# Substitutions in a nanobody designed against a DUF6314 domain-containing protein

Target, a DUF6314 domain-containing protein: MLGPSQAGSTTAGKWAVERQLHDRSAGTRGTFTGVVLFTPTGDDGIILREEGTMRWPTFTGPASREYLLRAADRPDALDVFFADGRPFHRMSFTPQANLDQHWCDPDTYRVAYTCEGPDAFSYTWDVSGPRKDLLLSSVLTRHG

Starting nanobody, numbered sequentially along the chain: EVQLVESGGGLVQAGGSLRLSCVASGITLNFLAQAWYRQPPGNERDWVATILLVLTKYADSVKGRFTVSRDNAKNTLYLQMNSLEPEDTATYYCWDGLSNIWGQGTLVTVSS

Co-folded model of the target and the binder:
Amino acid sequence: MLGPSQAGSTTAGKWAVERQLHDRSAGTRGTFTGVVLFTPTGDDGIILREEGTMRWPTFTGPASREYLLRAADRPDALDVFFADGRPFHRMSFTPQANLDQHWCDPDTYRVAYTCEGPDAFSYTWDVSGPRKDLLLSSVLTRHG
Amino acid sequence: EVQLVESGGGLVQAGGSLRLSCVASGITLNFLAQAWYRQPPGNERDWVATILLVLTKYADSVKGRFTVSRDNAKNTLYLQMNSLEPEDTATYYCWDGLSNIWGQGTLVTVSS
């Protein structure tokens, strides 16, 4: 593979992530730094795997998460599921849908995705609910 | 100003192949979402193919014949169209999701 970048390769789906977390209910802030890997599956799906270090004032340690992404009925969206298959939210890539609120019982999510350049994008998840008041701000840059 | 410019359309016999290009300027095509749509004469614009992150997705009518791809270094989206049929005759448009910008279109005519 000595030519231009390969579409759909595991290298193309590997990103460095720097995330700020603001737990507004606890009044604390944290960070997550690591790698995000998007791996296509054979059924119009993607496995999103995050792996890295979580830092809070009282805790620093390894953390990992996995989400399942599936093509939605719209050409501009992916449905996001927790690893156990429970629905989470819809990831949409249009300006209008990009600013909409999503209900994921019992919580409300406000999500936004922004292109920062050919090798970078960012997003925010603003989560509120009975036991959550959390803002996550993530910047992803292409690993390489 | 921000533009998407399609090229590569033309007249081709059934069974033939064409490769369409969509070059972006003023914006950067990135990892997130781009798509191809087409508008047959006298009809509404139909979805053809999408590239979302690492996933490609196709309308049933073009699966196995069309391939969408992206070259980030050239800021270009491609549609490789093989085994063309007269029903593929349409103006083809590229689209970038986050900017919600459409190209002007490139006409593909497939003759029997």
């Amino acid at each position: 593979m000595l030519g231009p970048s390969q579409a759909g390769s595991t290298t193309a789906g590997k990103w460095a992530v720097e995330r700020q977390l603001h737990d507004r209910s606890a009044g604390t802030r944290g960070t997550f730094t690591g790698v995000v890997l998007f791996t296509p599956t054979g059924d119009d799906g993607i496995i999103l795997r995050e792996e890295g270090t979580m830092r809070w004032p009282t805790f620093t340690g390894p953390a990992s998460r996995e989400y399942l992404l599936r093509a939605a009925d719209r050409p501009d969206a992916l449905d996001v599921f927790f690893a156990d298959g429970r629905p989470f939210h819809r990831m949409s890539f249009t300006p209008q849908a990009n600013l909409d609120q999503h209900w994921c019982d019992p919580d409300t999510y406000r999500v936004a995705y922004t292109c920062e350049g050919p090798d970078a994008f960012s997003y925010t998840w603003d989560v509120s609910g009975p036991r959550k008041d959390l803002l996550l701000s993530s910047v992803l840059t292409r690993h390489g | 100003e921000v533009q998407l410019v399609e090229s590569g359309g033309g007249l081709v016999q059934a069974g033939g192949s064409l490769r369409l290009s969509c070059v972006a300027s003023g914006i950067t095509l990135n990892f997130l979402a781009q798509a191809w749509y087409r508008q047959p004469p006298g009809n509404e614009r139909d979805w053809v193919a999408t590239i979302l992150l690492v996933l490609t997705k196709y309308a049933d009518s073009v699966k196995g014949r069309f391939t969408v791809s992206r070259d980030n270094a050239k800021n270009t989206l491609y549609l490789q169209m093989n085994s063309l049929e007269p029903e593929d005759t349409a103006t083809y448009y590229c689209w970038d999701g986050l900017s919600n910008i459409w190209g002007q279109g490139t006409l593909v005519t497939v003759s029997s």

All structures and all effects of sequence changes described here were computed, not measured.

1. With T28F in CDR1, predicted affinity sank below that of the starting design, which remained the baseline. The phenylalanine lay against the target's G117 and P118, just as the threonine had. Although the binder's N30 gained hydrogen bonds to the target backbone, the larger ring found no new partner, and the contacts did not explain the decline.

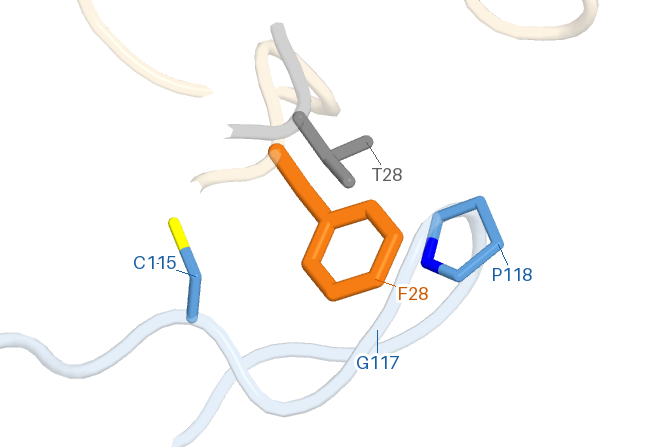
T28F beside the target's C115, G117 and P118, with the old side chain in gray, the new one in orange and target residues in blue. Throughout, dashed lines are the polar contacts of just the one model drawn; the text counts only contacts that most of the models share.

2. Modelled engagement of the target intensified with T56Y in CDR2, and this variant became the baseline. The threonine had only grazed the target's D44, and the tyrosine made no lasting contact at all. Any benefit was presumably indirect.

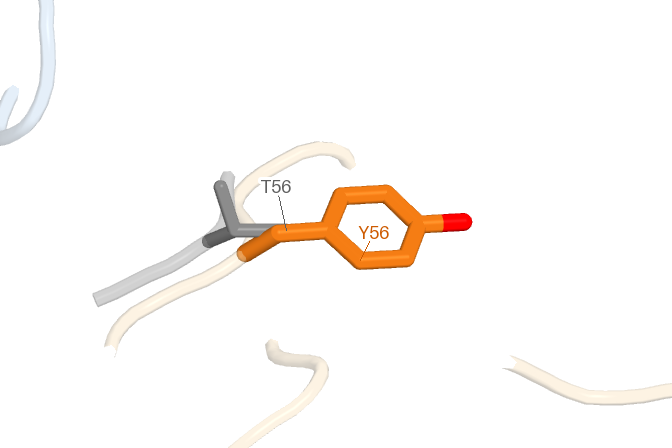
T56Y, with no target residue near enough to be drawn.

3. Combining L32D in CDR1 with L98M in CDR3 was predicted to disfavor the interaction. L32 had rested on the target's F93 and F121, whereas aspartate kept only F93. Methionine preserved the backbone hydrogen bond to the target's F93 but lost C115. A charge among aromatic rings was a plausible cost, though either substitution could have been responsible.

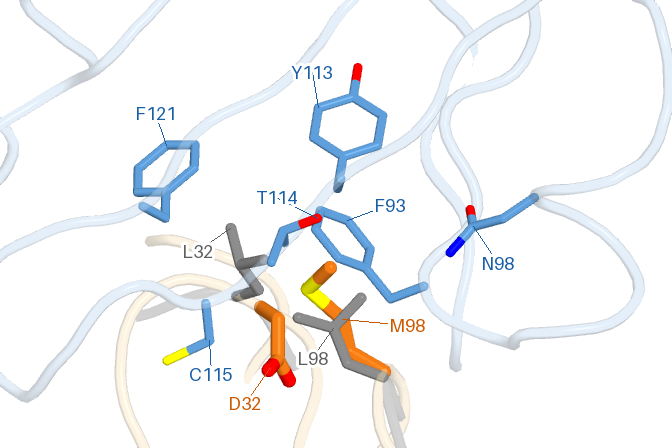
L32D and L98M near the target's F93, Y113, T114, C115 and F121.

4. The CDR2 substitution T50D lowered predicted affinity relative to the baseline. Threonine had both touched the target's P75 and hydrogen-bonded to its backbone, and aspartate retained only the touch. A carboxylate cannot donate a hydrogen bond as a hydroxyl can, which may explain the result.

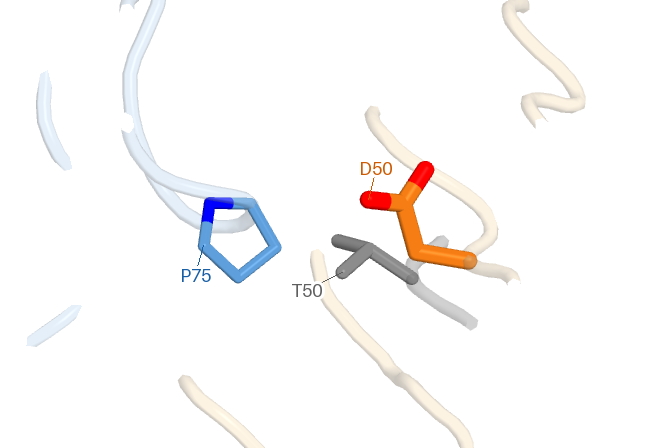
T50D next to the target's P75.

5. Computed engagement waned with A33G in CDR1 and S99A in CDR3. Glycine gave up the alanine's contact with the target's F93, and position 99 lost its faint brush with the target's P95. The binder's L53 also left F93. Thinner packing or a more flexible backbone could have mattered, but the substitutions were not tested separately.

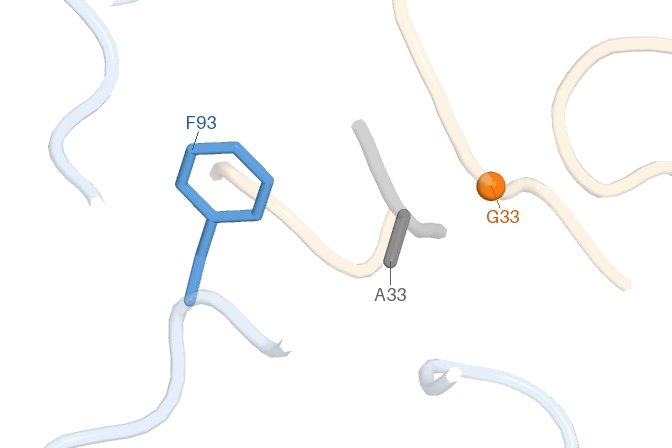
A33G beside the target's F93.

6. Under F31M and L32V, both in CDR1, the modelled interaction was less favorable. F31 had nestled against the target's W15, F38 and F121, while methionine merely skimmed P118 and R142. The shorter valine kept the target's F93 but lost F121, and the binder shifted position. Together, the changes appeared to loosen CDR1's hold on this aromatic patch.

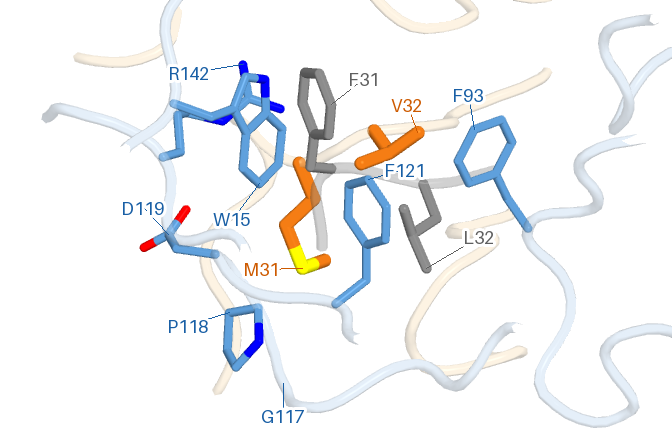
F31M and L32V among the target's W15, F93, P118, F121 and R142.

7. Predicted affinity rose with L52I in CDR2 and L98V in CDR3, and both joined T56Y in the baseline. Isoleucine kept the target's D76 and L78 and exchanged F93 for A77. Valine retained only the target's C115, giving up the leucine's wider packing and its backbone hydrogen bond to F93. Meanwhile, the binder's G97 formed a backbone hydrogen bond to the target's T94, and the binder's N100 settled against that same residue. This new seating of CDR3 may have outweighed the losses, though neither substitution could be credited alone.

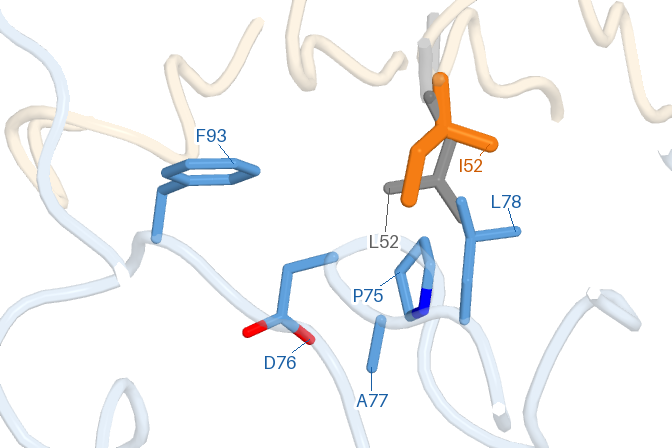
L52I near the target's P75, D76, A77, L78 and F93.

8. Pairing the reversion I52L with N100P in CDR3 weakened modelled engagement. Leucine touched the same target residues as isoleucine: D76, A77 and L78. N100 had contacted the target's T94 and hydrogen-bonded to Q96, whereas proline, which lacks the side-chain amide, lay against P95. The contacts cast more suspicion on the proline without proving it was the cause.

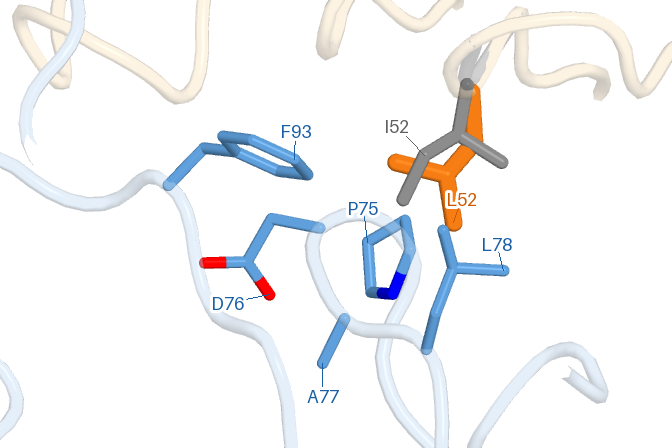
I52L beside the target's P75, D76, A77, L78 and F93.

9. I52L together with its CDR2 neighbor L53I was predicted to favor the interaction, and the pair was carried forward. Position 52 traded the target's A77 for P75 while keeping D76 and L78. Position 53, which had reached the target's F38, I46 and L78, now met only F38, and the binder's N100 lost its hydrogen bond to Q96. These sparser contacts offered no clear reason for the gain.

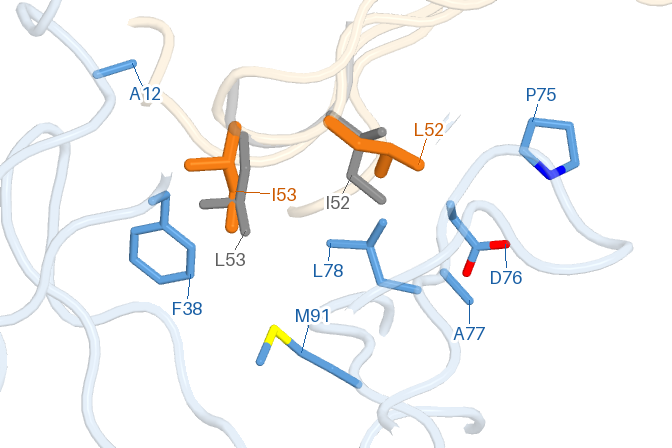
I52L and L53I with the target's F38, P75, D76, A77 and L78.

10. With N100P alone, predicted affinity fell far below the baseline. The side chain again moved from the target's T94 to P95, and this time the binder's G97 lost its backbone hydrogen bond to T94. Both variants containing this proline had now fared worse, suggesting that its rigid ring suited the end of CDR3 poorly.

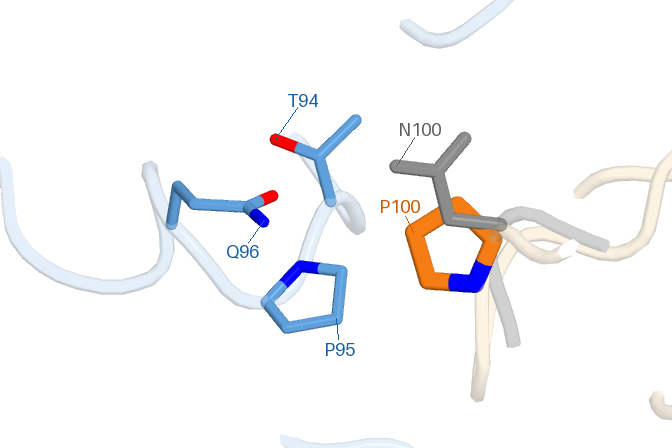
N100P near the target's T94, P95 and Q96.

11. Computed engagement dropped sharply with L55F in CDR2. Leucine had sat against the target's D44, I46 and A71. Phenylalanine kept I46 and A71, left D44 and reached M1 and L78. Next door, the binder's I53 lost the target's F38, and V54 lost A12 and P40. The bulky ring probably made room for itself at its neighbors' expense.

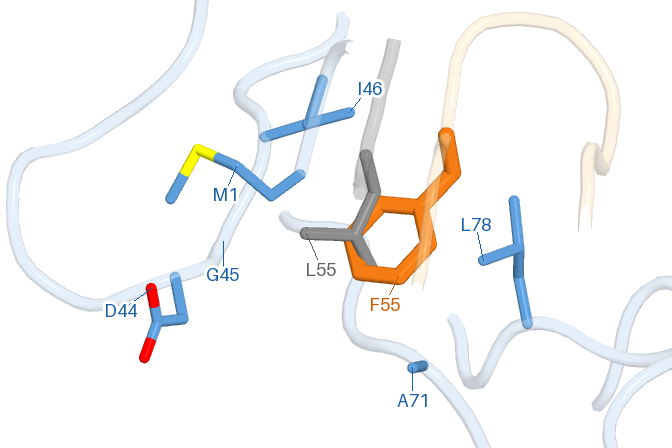
L55F among the target's M1, D44, I46, A71 and L78.

12. Under V54I in CDR2 and W95L in CDR3, the predicted interaction was strongly disfavored. Isoleucine matched the valine's contacts with the target's A12, F38, P40 and I46, but leucine failed to replace the tryptophan's contact with D76. The binder shifted, its G97 lost the hydrogen bond to the target's T94, and its V98 left C115. Removing the large indole seemed the likelier cause, although the extra bulk at position 54 could not be excluded.

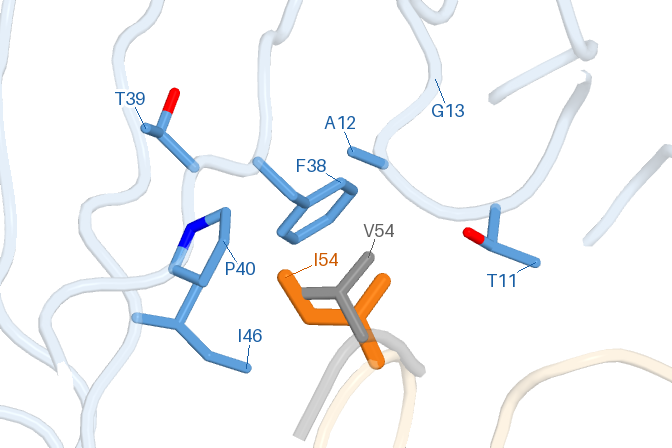
V54I beside the target's A12, F38, P40 and I46.

13. Predicted affinity sank steeply with L29W in CDR1 and G97R in CDR3. Position 29 only grazed the target's P118 before and after. Arginine touched the target's F93 and formed a salt bridge with D76, but it also approached the positively charged R74, and the glycine's backbone hydrogen bond to T94 was gone. Repulsion and the lost bond may have outweighed the salt bridge, with the tryptophan's share unresolved.

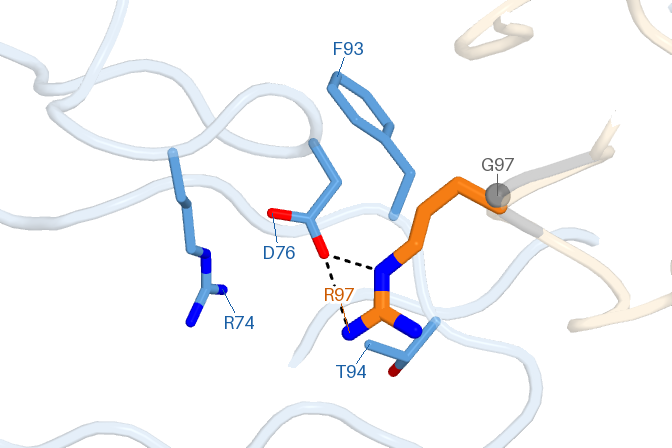
G97R near the target's R74, D76, F93 and T94.

14. Modelled engagement declined greatly with L32Y in CDR1 and I53T in CDR2. In the baseline, L32 had fitted among the target's W15, F93, C115 and F121, and I53 had leaned on F38. The variant could not be placed reliably on the target, so its contacts were unknown. Crowding by tyrosine and a poorer hydrophobic match from threonine were both possible explanations.

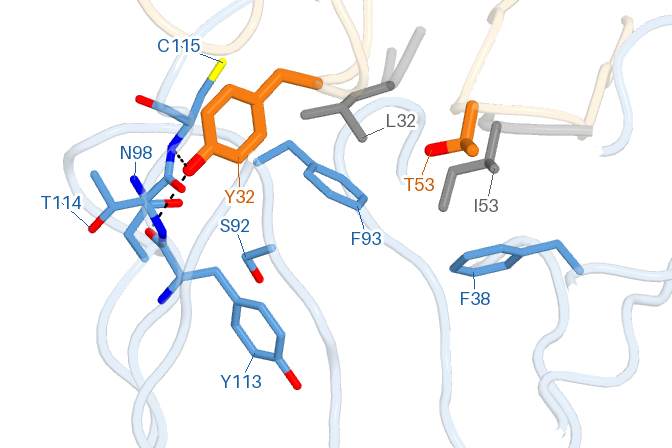
L32Y and I53T with the target's F38, F93, Y113 and C115.

15. The CDR1 pair L29I and F31T was predicted to make the interaction less favorable. Position 29 lost its marginal contact with the target's P118. F31 had covered the target's A12, W15 and R142, whereas threonine offered only a hydrogen bond to R142. That bond probably did not compensate for the ring's packing, though L29I may also have contributed.

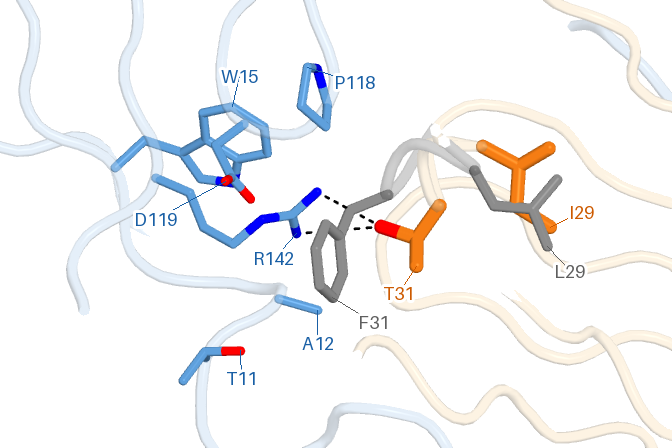
L29I and F31T near the target's A12, W15, P118 and R142.

The best design was variant 9, which differed from the start by L53I, T56Y and L98V. It was predicted to bind far better than the starting nanobody, with moderate confidence in the modelled interface.

Final sequence: EVQLVESGGGLVQAGGSLRLSCVASGITLNFLAQAWYRQPPGNERDWVATILIVLYKYADSVKGRFTVSRDNAKNTLYLQMNSLEPEDTATYYCWDGVSNIWGQGTLVTVSS

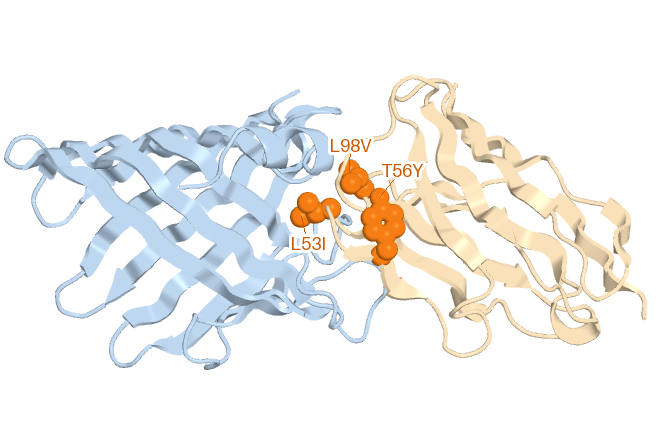
The final complex, with the target in pale blue, the binder in pale orange and the side chains that differ from the start as orange spheres.

For this target, the predictions favored a largely hydrophobic binding surface with closely matched side-chain sizes. In CDR1, they favored an aromatic F31 against the target's W15 and a medium-sized, nonpolar L32 among W15, F93, C115 and F121. Every variant that replaced either residue fared worse, although each carried another substitution too.

In CDR2, the predictions favored small, uncharged T50 beside the target's P75, followed by an aliphatic stretch: L52 on P75, D76 and L78, I53 on F38, V54 on A12, F38, P40 and I46, and L55 on D44, I46 and A71. Tyrosine at position 56 helped without a steady contact of its own. In CDR3, the preferred arrangement placed the large W95 against the target's D76, compact V98 on C115, and G97 and N100 at T94, with the glycine supplying a backbone hydrogen bond.

The clearest things to avoid, each tested alone, were phenylalanine at binder positions 28 or 55, aspartate at 50 and proline at 100. Paired substitutions also argued, less firmly, against a charge at 32 or 97 and against shrinking W95. Extra contacts did not reliably improve the predictions, which tended to favor designs that kept all three loops seated together.